Shaping a helical minibinder against the phosphocarrier protein HPr

One histidine is central to the bacterial phosphocarrier protein HPr, accepting a phosphoryl group and passing it on during sugar uptake. The surface around that histidine was the target for a three-helix minibinder of 70 residues. Nothing was measured in a laboratory: every structure was computed, and every outcome was judged from a model's assessment of the interface.

Target sequence: MHKKTIMLNSDEGLHARPAAKFVQKANKYQSEIEIEFCGSRVNGKSIIGIMSLGAYPGENITIMANGVDEKKAVEDLINFLQSGYKEI

Starting binder sequence: SQAEKDLERAEMVGKLHDELRPELLRKDPGLLDEYRRDIIAVVSRVDEPAELERELEKIKKKQAEKAANQ

Near HPr's His15 lay a helical stretch bearing Ile47, Ile48, Met51, Ser52 and Leu53, followed by a loop with Gly54 and Tyr56. Neighbouring strands supplied Phe37, Ser40, Val42 and Glu59. The binder met this surface with its first two helices. Each round altered the working design, meaning the best so far, and was compared with it.

The first round put lysine in place of the binder's Arg36, in helix 2. The arginine lay against HPr's Phe37, hydrogen-bonded to the Gly54 backbone and formed a salt bridge with Glu59. The variant ranked lower and was dropped. The model could not place it reliably, which suggested that positive charge alone did not replace arginine's reach and its broad, hydrogen-bonding tip.

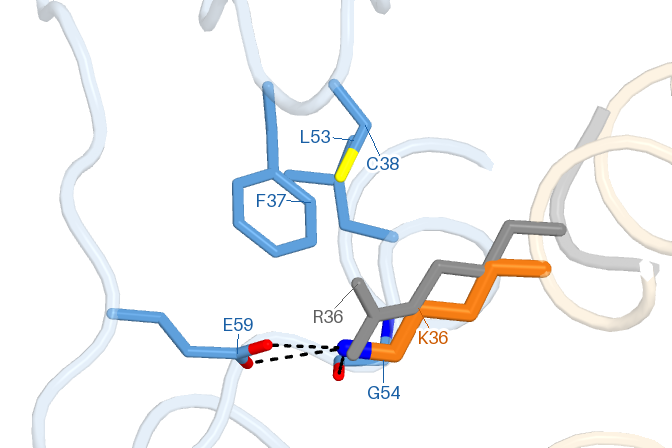
Lysine in place of Arg36 near HPr's Phe37, Gly54 and Glu59, with the old side chain gray, the new one orange and target residues blue. Throughout, dashed lines are the polar contacts of just the one model drawn; only those that persist from model to model count as bonds in the text.

Round two tried phenylalanine in place of the binder's Leu52, a helix 3 residue with no consistent hold on HPr. Predicted affinity was essentially unchanged, and leucine stayed. The ring only grazed HPr's Ile48, while the binder's Ile40 lost touch with the target's Leu53.

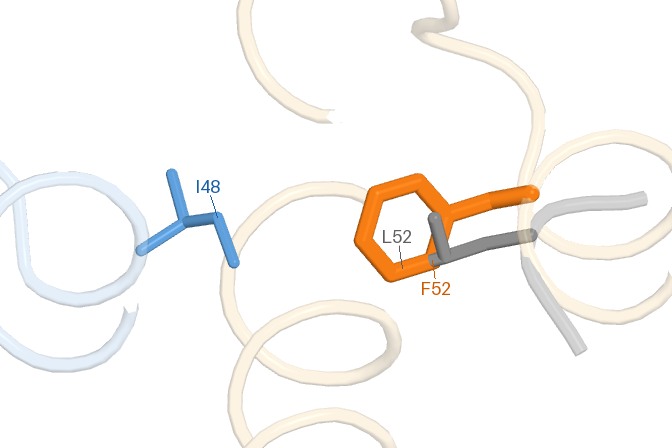
Phenylalanine in place of binder Leu52, beside HPr's Ile48.

Next came lysine in place of the binder's Arg37, which brushed HPr's Ser40 from helix 2. The two designs ranked about level, so arginine remained. Lysine made a similarly faint contact with the target's Cys38, as might be expected of two flexible, charged residues at the rim of an interface.

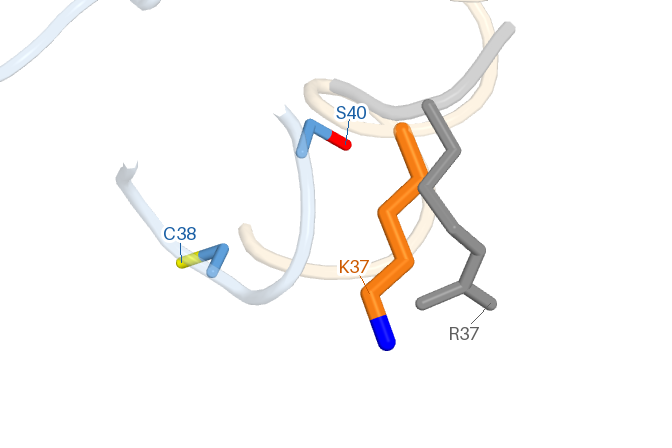
Lysine in place of Arg37, near HPr's Cys38 and Ser40.

Round four tested methionine in place of the same Arg37, with its light touch on HPr's Ser40. The modelled interaction got weaker, and the substitution was discarded. No dependable binding arrangement emerged. Since lysine had been tolerated, this position probably benefited from a charged or polar tip.

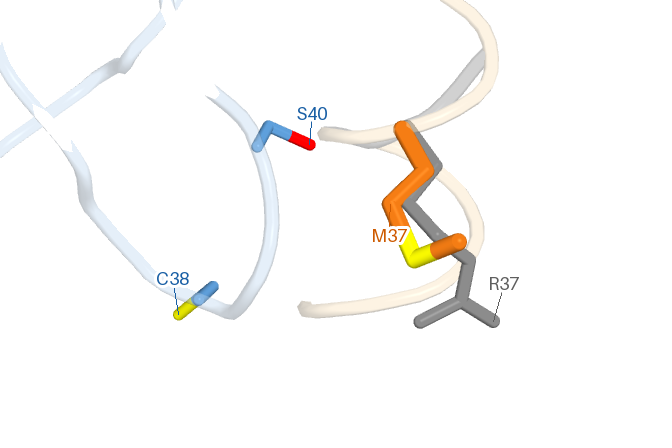
Methionine in place of Arg37, near HPr's Cys38 and Ser40.

Round five introduced tyrosine in place of the binder's His17. From helix 1, the histidine hydrogen-bonded to the backbone of HPr's Met51 and Ser52 and rested on Gly54. The ranking hardly moved, and histidine was retained. Tyrosine kept the Ser52 bond, lost the Met51 bond and lay along Ser52, Leu53 and Gly54, while the binder's Arg36 gained contacts with Cys38 and Leu53. Gains and losses may have cancelled.

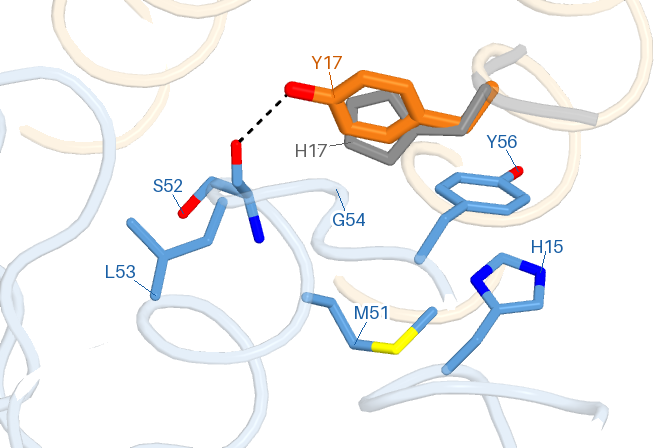
Tyrosine in place of His17, beside HPr's Met51, Ser52, Leu53 and Gly54.

In round six, alanine stood in place of the binder's Arg21, a helix 1 residue that leaned on HPr's Tyr56 and paired with Glu59. Predicted binding held steady, and the working design stayed as it was. Alanine still touched Tyr56 but could form no salt bridge. That charge pair apparently contributed little, as is common where water competes for both partners.

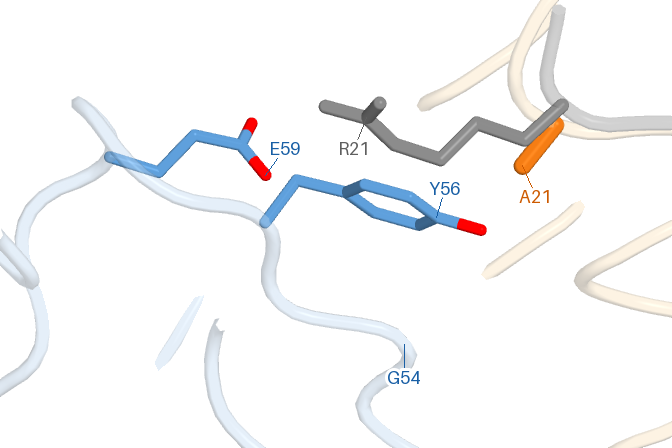
Alanine in place of Arg21, near HPr's Tyr56 and Glu59.

Round seven placed lysine where the binder had Val43, a helix 2 residue nestled against HPr's Ile48 and Ser52. This design was predicted to bind more weakly and was set aside. Its position on HPr was uncertain, plausibly because a long, charged side chain suited a close, largely nonpolar contact poorly.

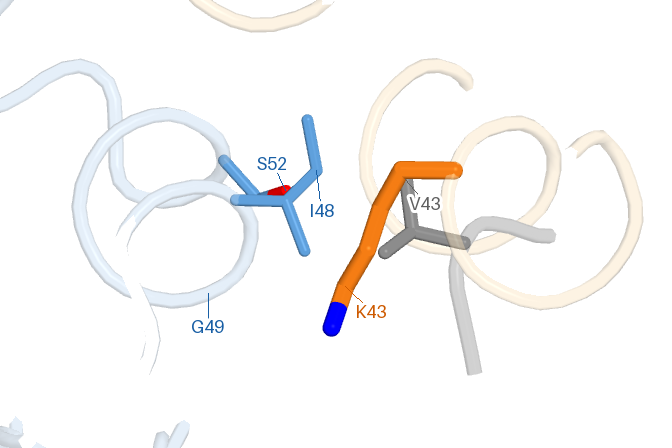
Lysine in place of Val43, facing HPr's Ile48, Gly49 and Ser52.

Round eight combined two binder substitutions, leucine in place of Tyr35 in helix 2 and phenylalanine in place of Leu52. Neither original residue touched HPr consistently. Predicted affinity rose, and both entered the working design. Leu35 stayed clear of the target and Phe52 skimmed Ile48, but other contacts shifted. The binder's Val13 reached Met51, and its Ile40 left Ser52. Its Arg36 exchanged the bonds to Gly54 and Glu59 for contact with Cys38 and a hydrogen bond to the Leu53 backbone. Phenylalanine alone had been neutral, so leucine or the pairing may have resettled the helices; leucine was never tested separately.

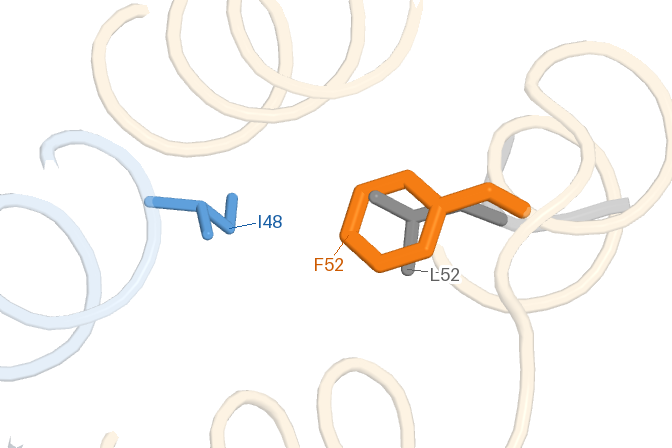
Phenylalanine in place of binder Leu52, one of the paired substitutions, beside HPr's Ile48.

Round nine put methionine in place of the binder's Arg9, which lay against HPr's Ile48 from helix 1. The modelled interaction got much stronger, and methionine was carried forward. It covered the same isoleucine, while the binder's His17 gained packing against Ser52, its Ile40 met Val42 and its Val13 drew away from Ile48. A flexible, uncharged side chain likely suited this hydrophobic spot better than one ending in a charge that needed water.

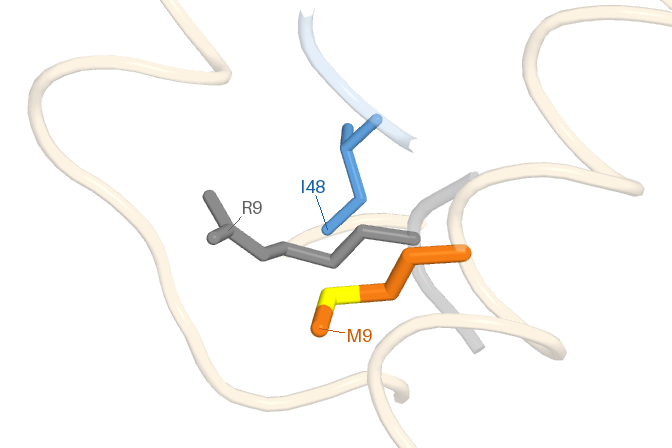
Methionine in place of Arg9, against HPr's Ile48.

The tenth round used alanine in place of the binder's Glu19, a helix 1 residue without a regular partner on HPr. Predicted affinity fell sharply, so glutamate stayed. Alanine made no lasting contact either, although the neighbouring Asp18 lost a backbone hydrogen bond to the target's Tyr56. An indirect effect on the helix was possible, but the contacts did not fully explain so large a drop.

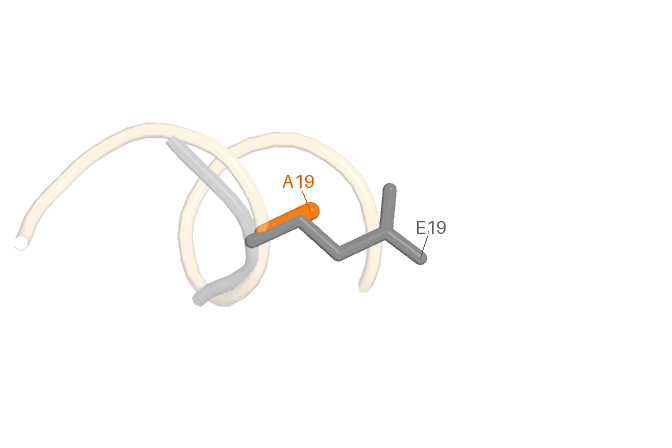
Alanine in place of Glu19, with no HPr residue close enough to be drawn.

Round eleven tried methionine in place of the binder's Arg36, which by then spanned HPr's Phe37, Cys38, Ser40 and Leu53 and bonded to the Leu53 backbone. The variant ranked far lower and was rejected. Methionine retained only the packing against Ser40 and Leu53, and the binder's His17 lost its packing against Ser52. Together with the lysine result, this pointed to a need for arginine's flat guanidinium group, which can both stack and donate hydrogen bonds.

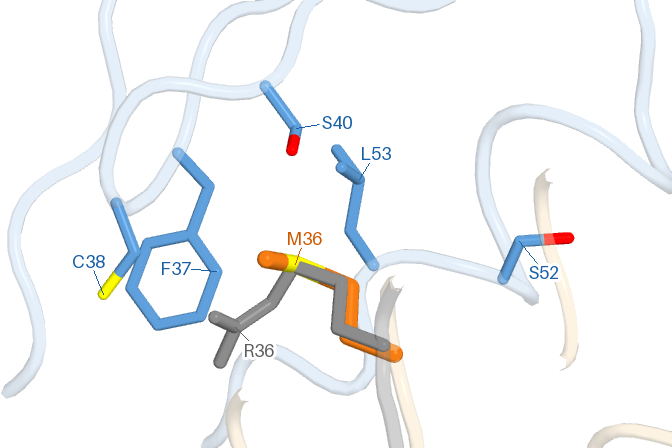
Methionine in place of Arg36, near HPr's Phe37, Cys38, Ser40 and Leu53.

In round twelve, alanine took the place of the binder's His17, then bonded to the backbone of HPr's Met51 and Ser52 and pressed against Ser52 and Gly54. The design was predicted to bind far more weakly and went no further. The model found no convincing placement for it. Backbone carbonyls at a helix end often lack partners, and a methyl group could presumably neither satisfy them nor fill the space of a ring.

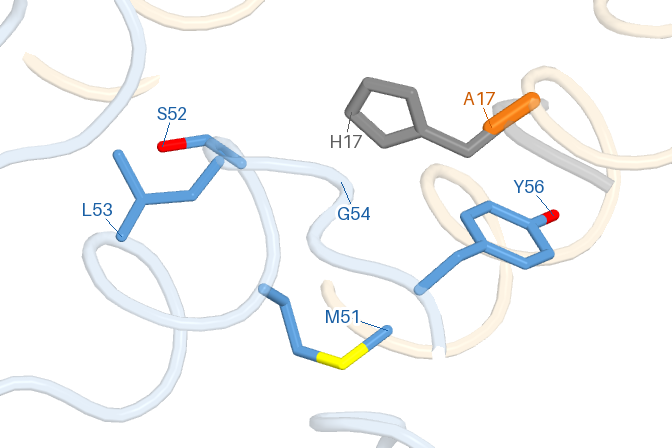
Alanine in place of His17, facing HPr's Met51, Ser52 and Gly54.

Round thirteen introduced isoleucine in place of the binder's Val43, which sat against HPr's Ile48. The modelled interaction weakened greatly, and valine was kept. Isoleucine touched the same residue, so the contacts offered no explanation. With lysine also disfavored, the likeliest reading was that there was little room beyond valine.

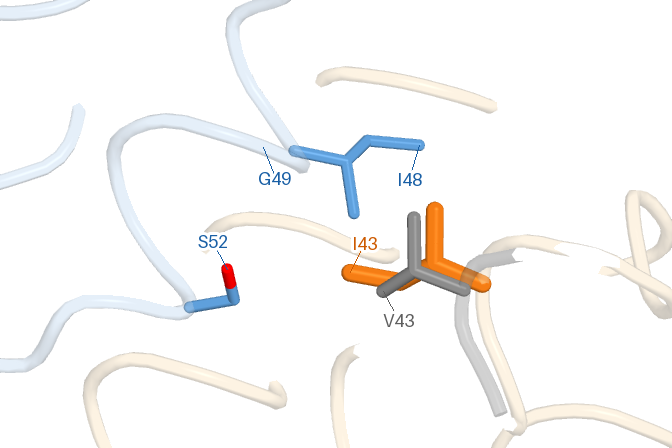
Isoleucine in place of Val43, facing HPr's Ile48, Gly49 and Ser52.

Round fourteen paired isoleucine in place of Val43 with phenylalanine in place of Ile39, both in the binder's helix 2. The original residues contacted HPr's Ile48 and Ser52, respectively. The pair ranked far below the working design, and neither was adopted. Both new side chains kept the old partners. Isoleucine alone had already caused a large fall, so phenylalanine brought no evident rescue, and its own effect remained unknown.

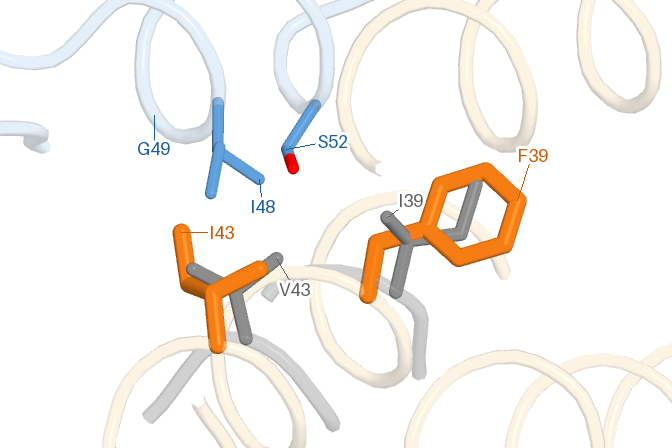
Isoleucine in place of Val43 and phenylalanine in place of Ile39, near HPr's Ile48 and Ser52.

The fifteenth round put isoleucine in place of the binder's Ala64, in helix 3 and out of regular contact with HPr. The variant was predicted to bind more tightly and became the working design. Isoleucine did not engage the target either. It may have improved packing within the binder, though the interface gave no clear reason.

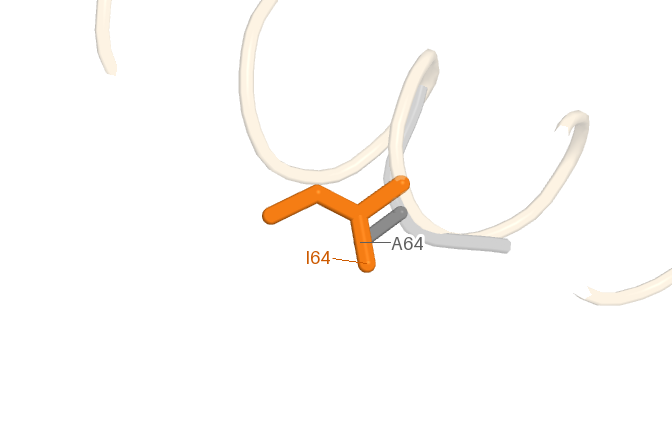
Isoleucine in place of Ala64, with no HPr residue close enough to be drawn.

Round sixteen returned to tyrosine in place of the binder's His17. The histidine now bonded to the backbone of HPr's Met51, Ser52 and Gly54, and shared a backbone hydrogen bond with Tyr56. Predicted affinity fell, and histidine stayed. Tyrosine stretched from Ser52 to Tyr56 but kept only the Ser52 bond. The binder's Ile40 regained Ser52, while its Arg36 left Ser40. A substitution that had been neutral earlier probably cost more once histidine had a fuller network to lose.

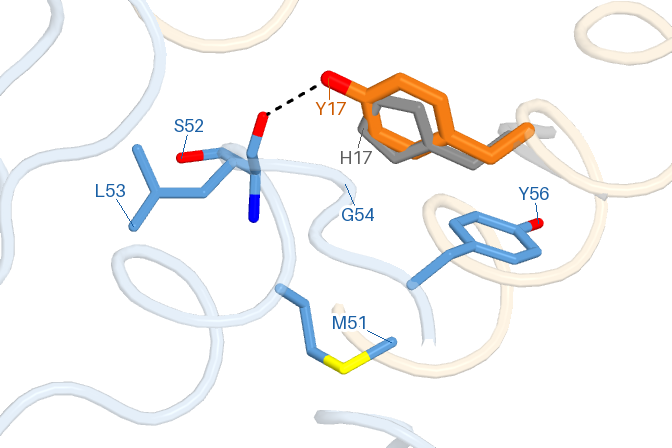
Tyrosine in place of His17, beside HPr's Met51, Ser52, Gly54 and Tyr56.

Round seventeen tested valine in place of the binder's Ile40, which reached from helix 2 to HPr's Val42. The design ranked much lower and was abandoned. Shorter by one carbon, valine lost that contact and merely brushed the target's Ser52, suggesting that isoleucine's length was needed to close a hydrophobic gap.

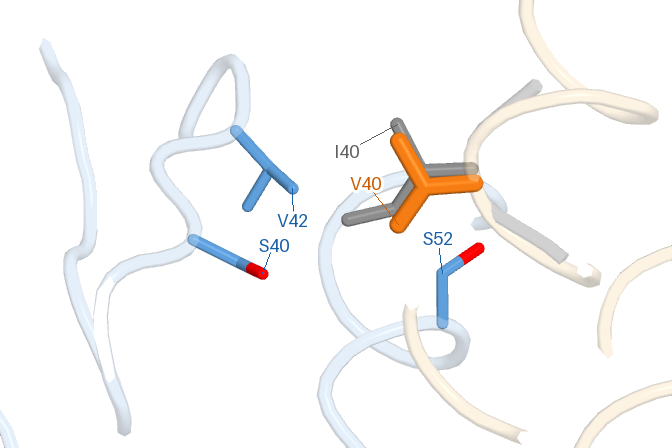
Valine in place of binder Ile40, near HPr's Ser40, Val42 and Ser52.

In round eighteen, arginine went in place of the binder's Glu11, a helix 1 residue in glancing contact with HPr's Ala16. The modelled interaction was about as strong as before, and glutamate remained. Arginine touched Ala16 just as lightly, so the sign of the charge seemed unimportant at this edge.

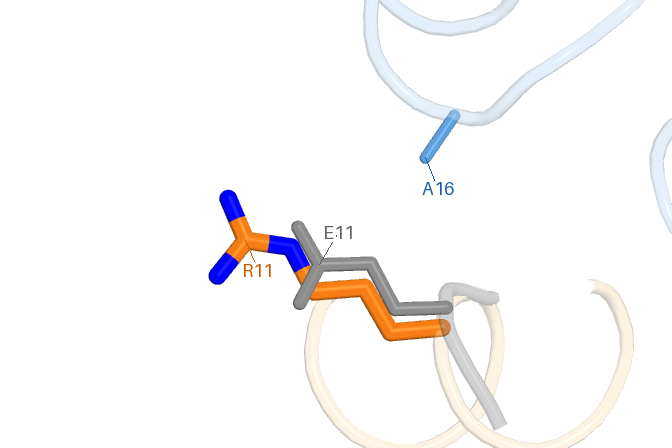
Arginine in place of Glu11, near HPr's Ala16.

Round nineteen put asparagine in place of the binder's Asp28, in the loop between the first two helices and without a stable target contact. Predicted affinity rose, and asparagine was adopted. It too stayed off HPr. Removing the charge may have altered the loop's preferred shape, but the contacts did not account for the gain.

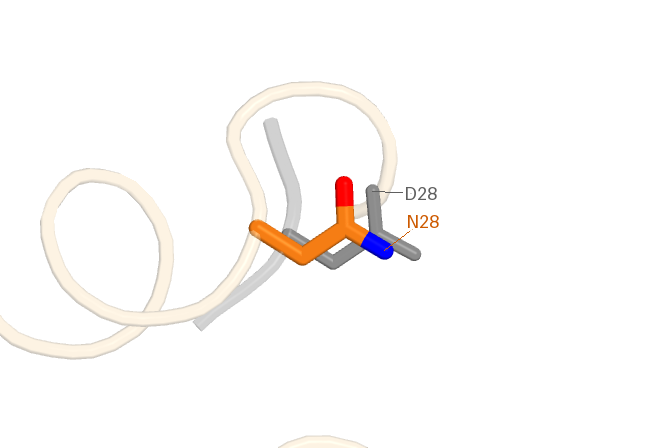
Asparagine in place of Asp28, with no HPr residue close enough to be drawn.

That design was the best overall, carrying Met9, Asn28, Leu35, Phe52 and Ile64. It ranked far above the starting binder, and its interface was predicted with confidence.

Final binder sequence: SQAEKDLEMAEMVGKLHDELRPELLRKNPGLLDELRRDIIAVVSRVDEPAEFERELEKIKKKQIEKAANQ

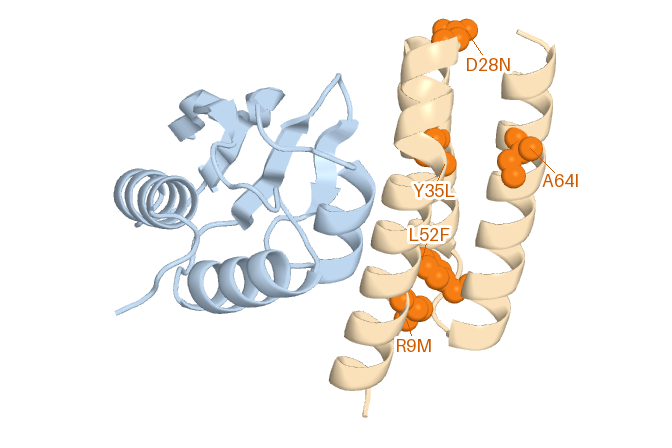
The final complex, with HPr pale blue, the binder pale orange and the side chains that differ from the start as orange spheres.

The predictions favored a closely fitted, mostly nonpolar cover over HPr's Ile47, Ile48 and Met51. The binder's Met9, Ala10, Val13, Val43 and Phe52 supplied it, with Asp6 also touching Ile48. Methionine was much preferred to arginine at position 9, position 43 favored valine over longer or charged side chains, and position 40 needed isoleucine's reach to the target's Val42.

Beside this patch, the predictions favored specific partners for HPr's backbone: histidine at binder position 17 for Met51, Ser52 and Gly54, and arginine at position 36 for Leu53. The binder's Asp18 bonded to Tyr56, though it was never varied. At the rim, binder position 37 preferred a positive residue to methionine, whereas the charge at position 11 and the salt bridges to HPr's Glu59 appeared to matter little. Away from the target, the predictions favored Asn28, Ile64 and, alongside Phe52, Leu35. The changes they argued against most strongly were shrinking the binder's His17 or Ile40, enlarging Val43, removing the guanidinium of Arg36 and trimming Glu19 to alanine.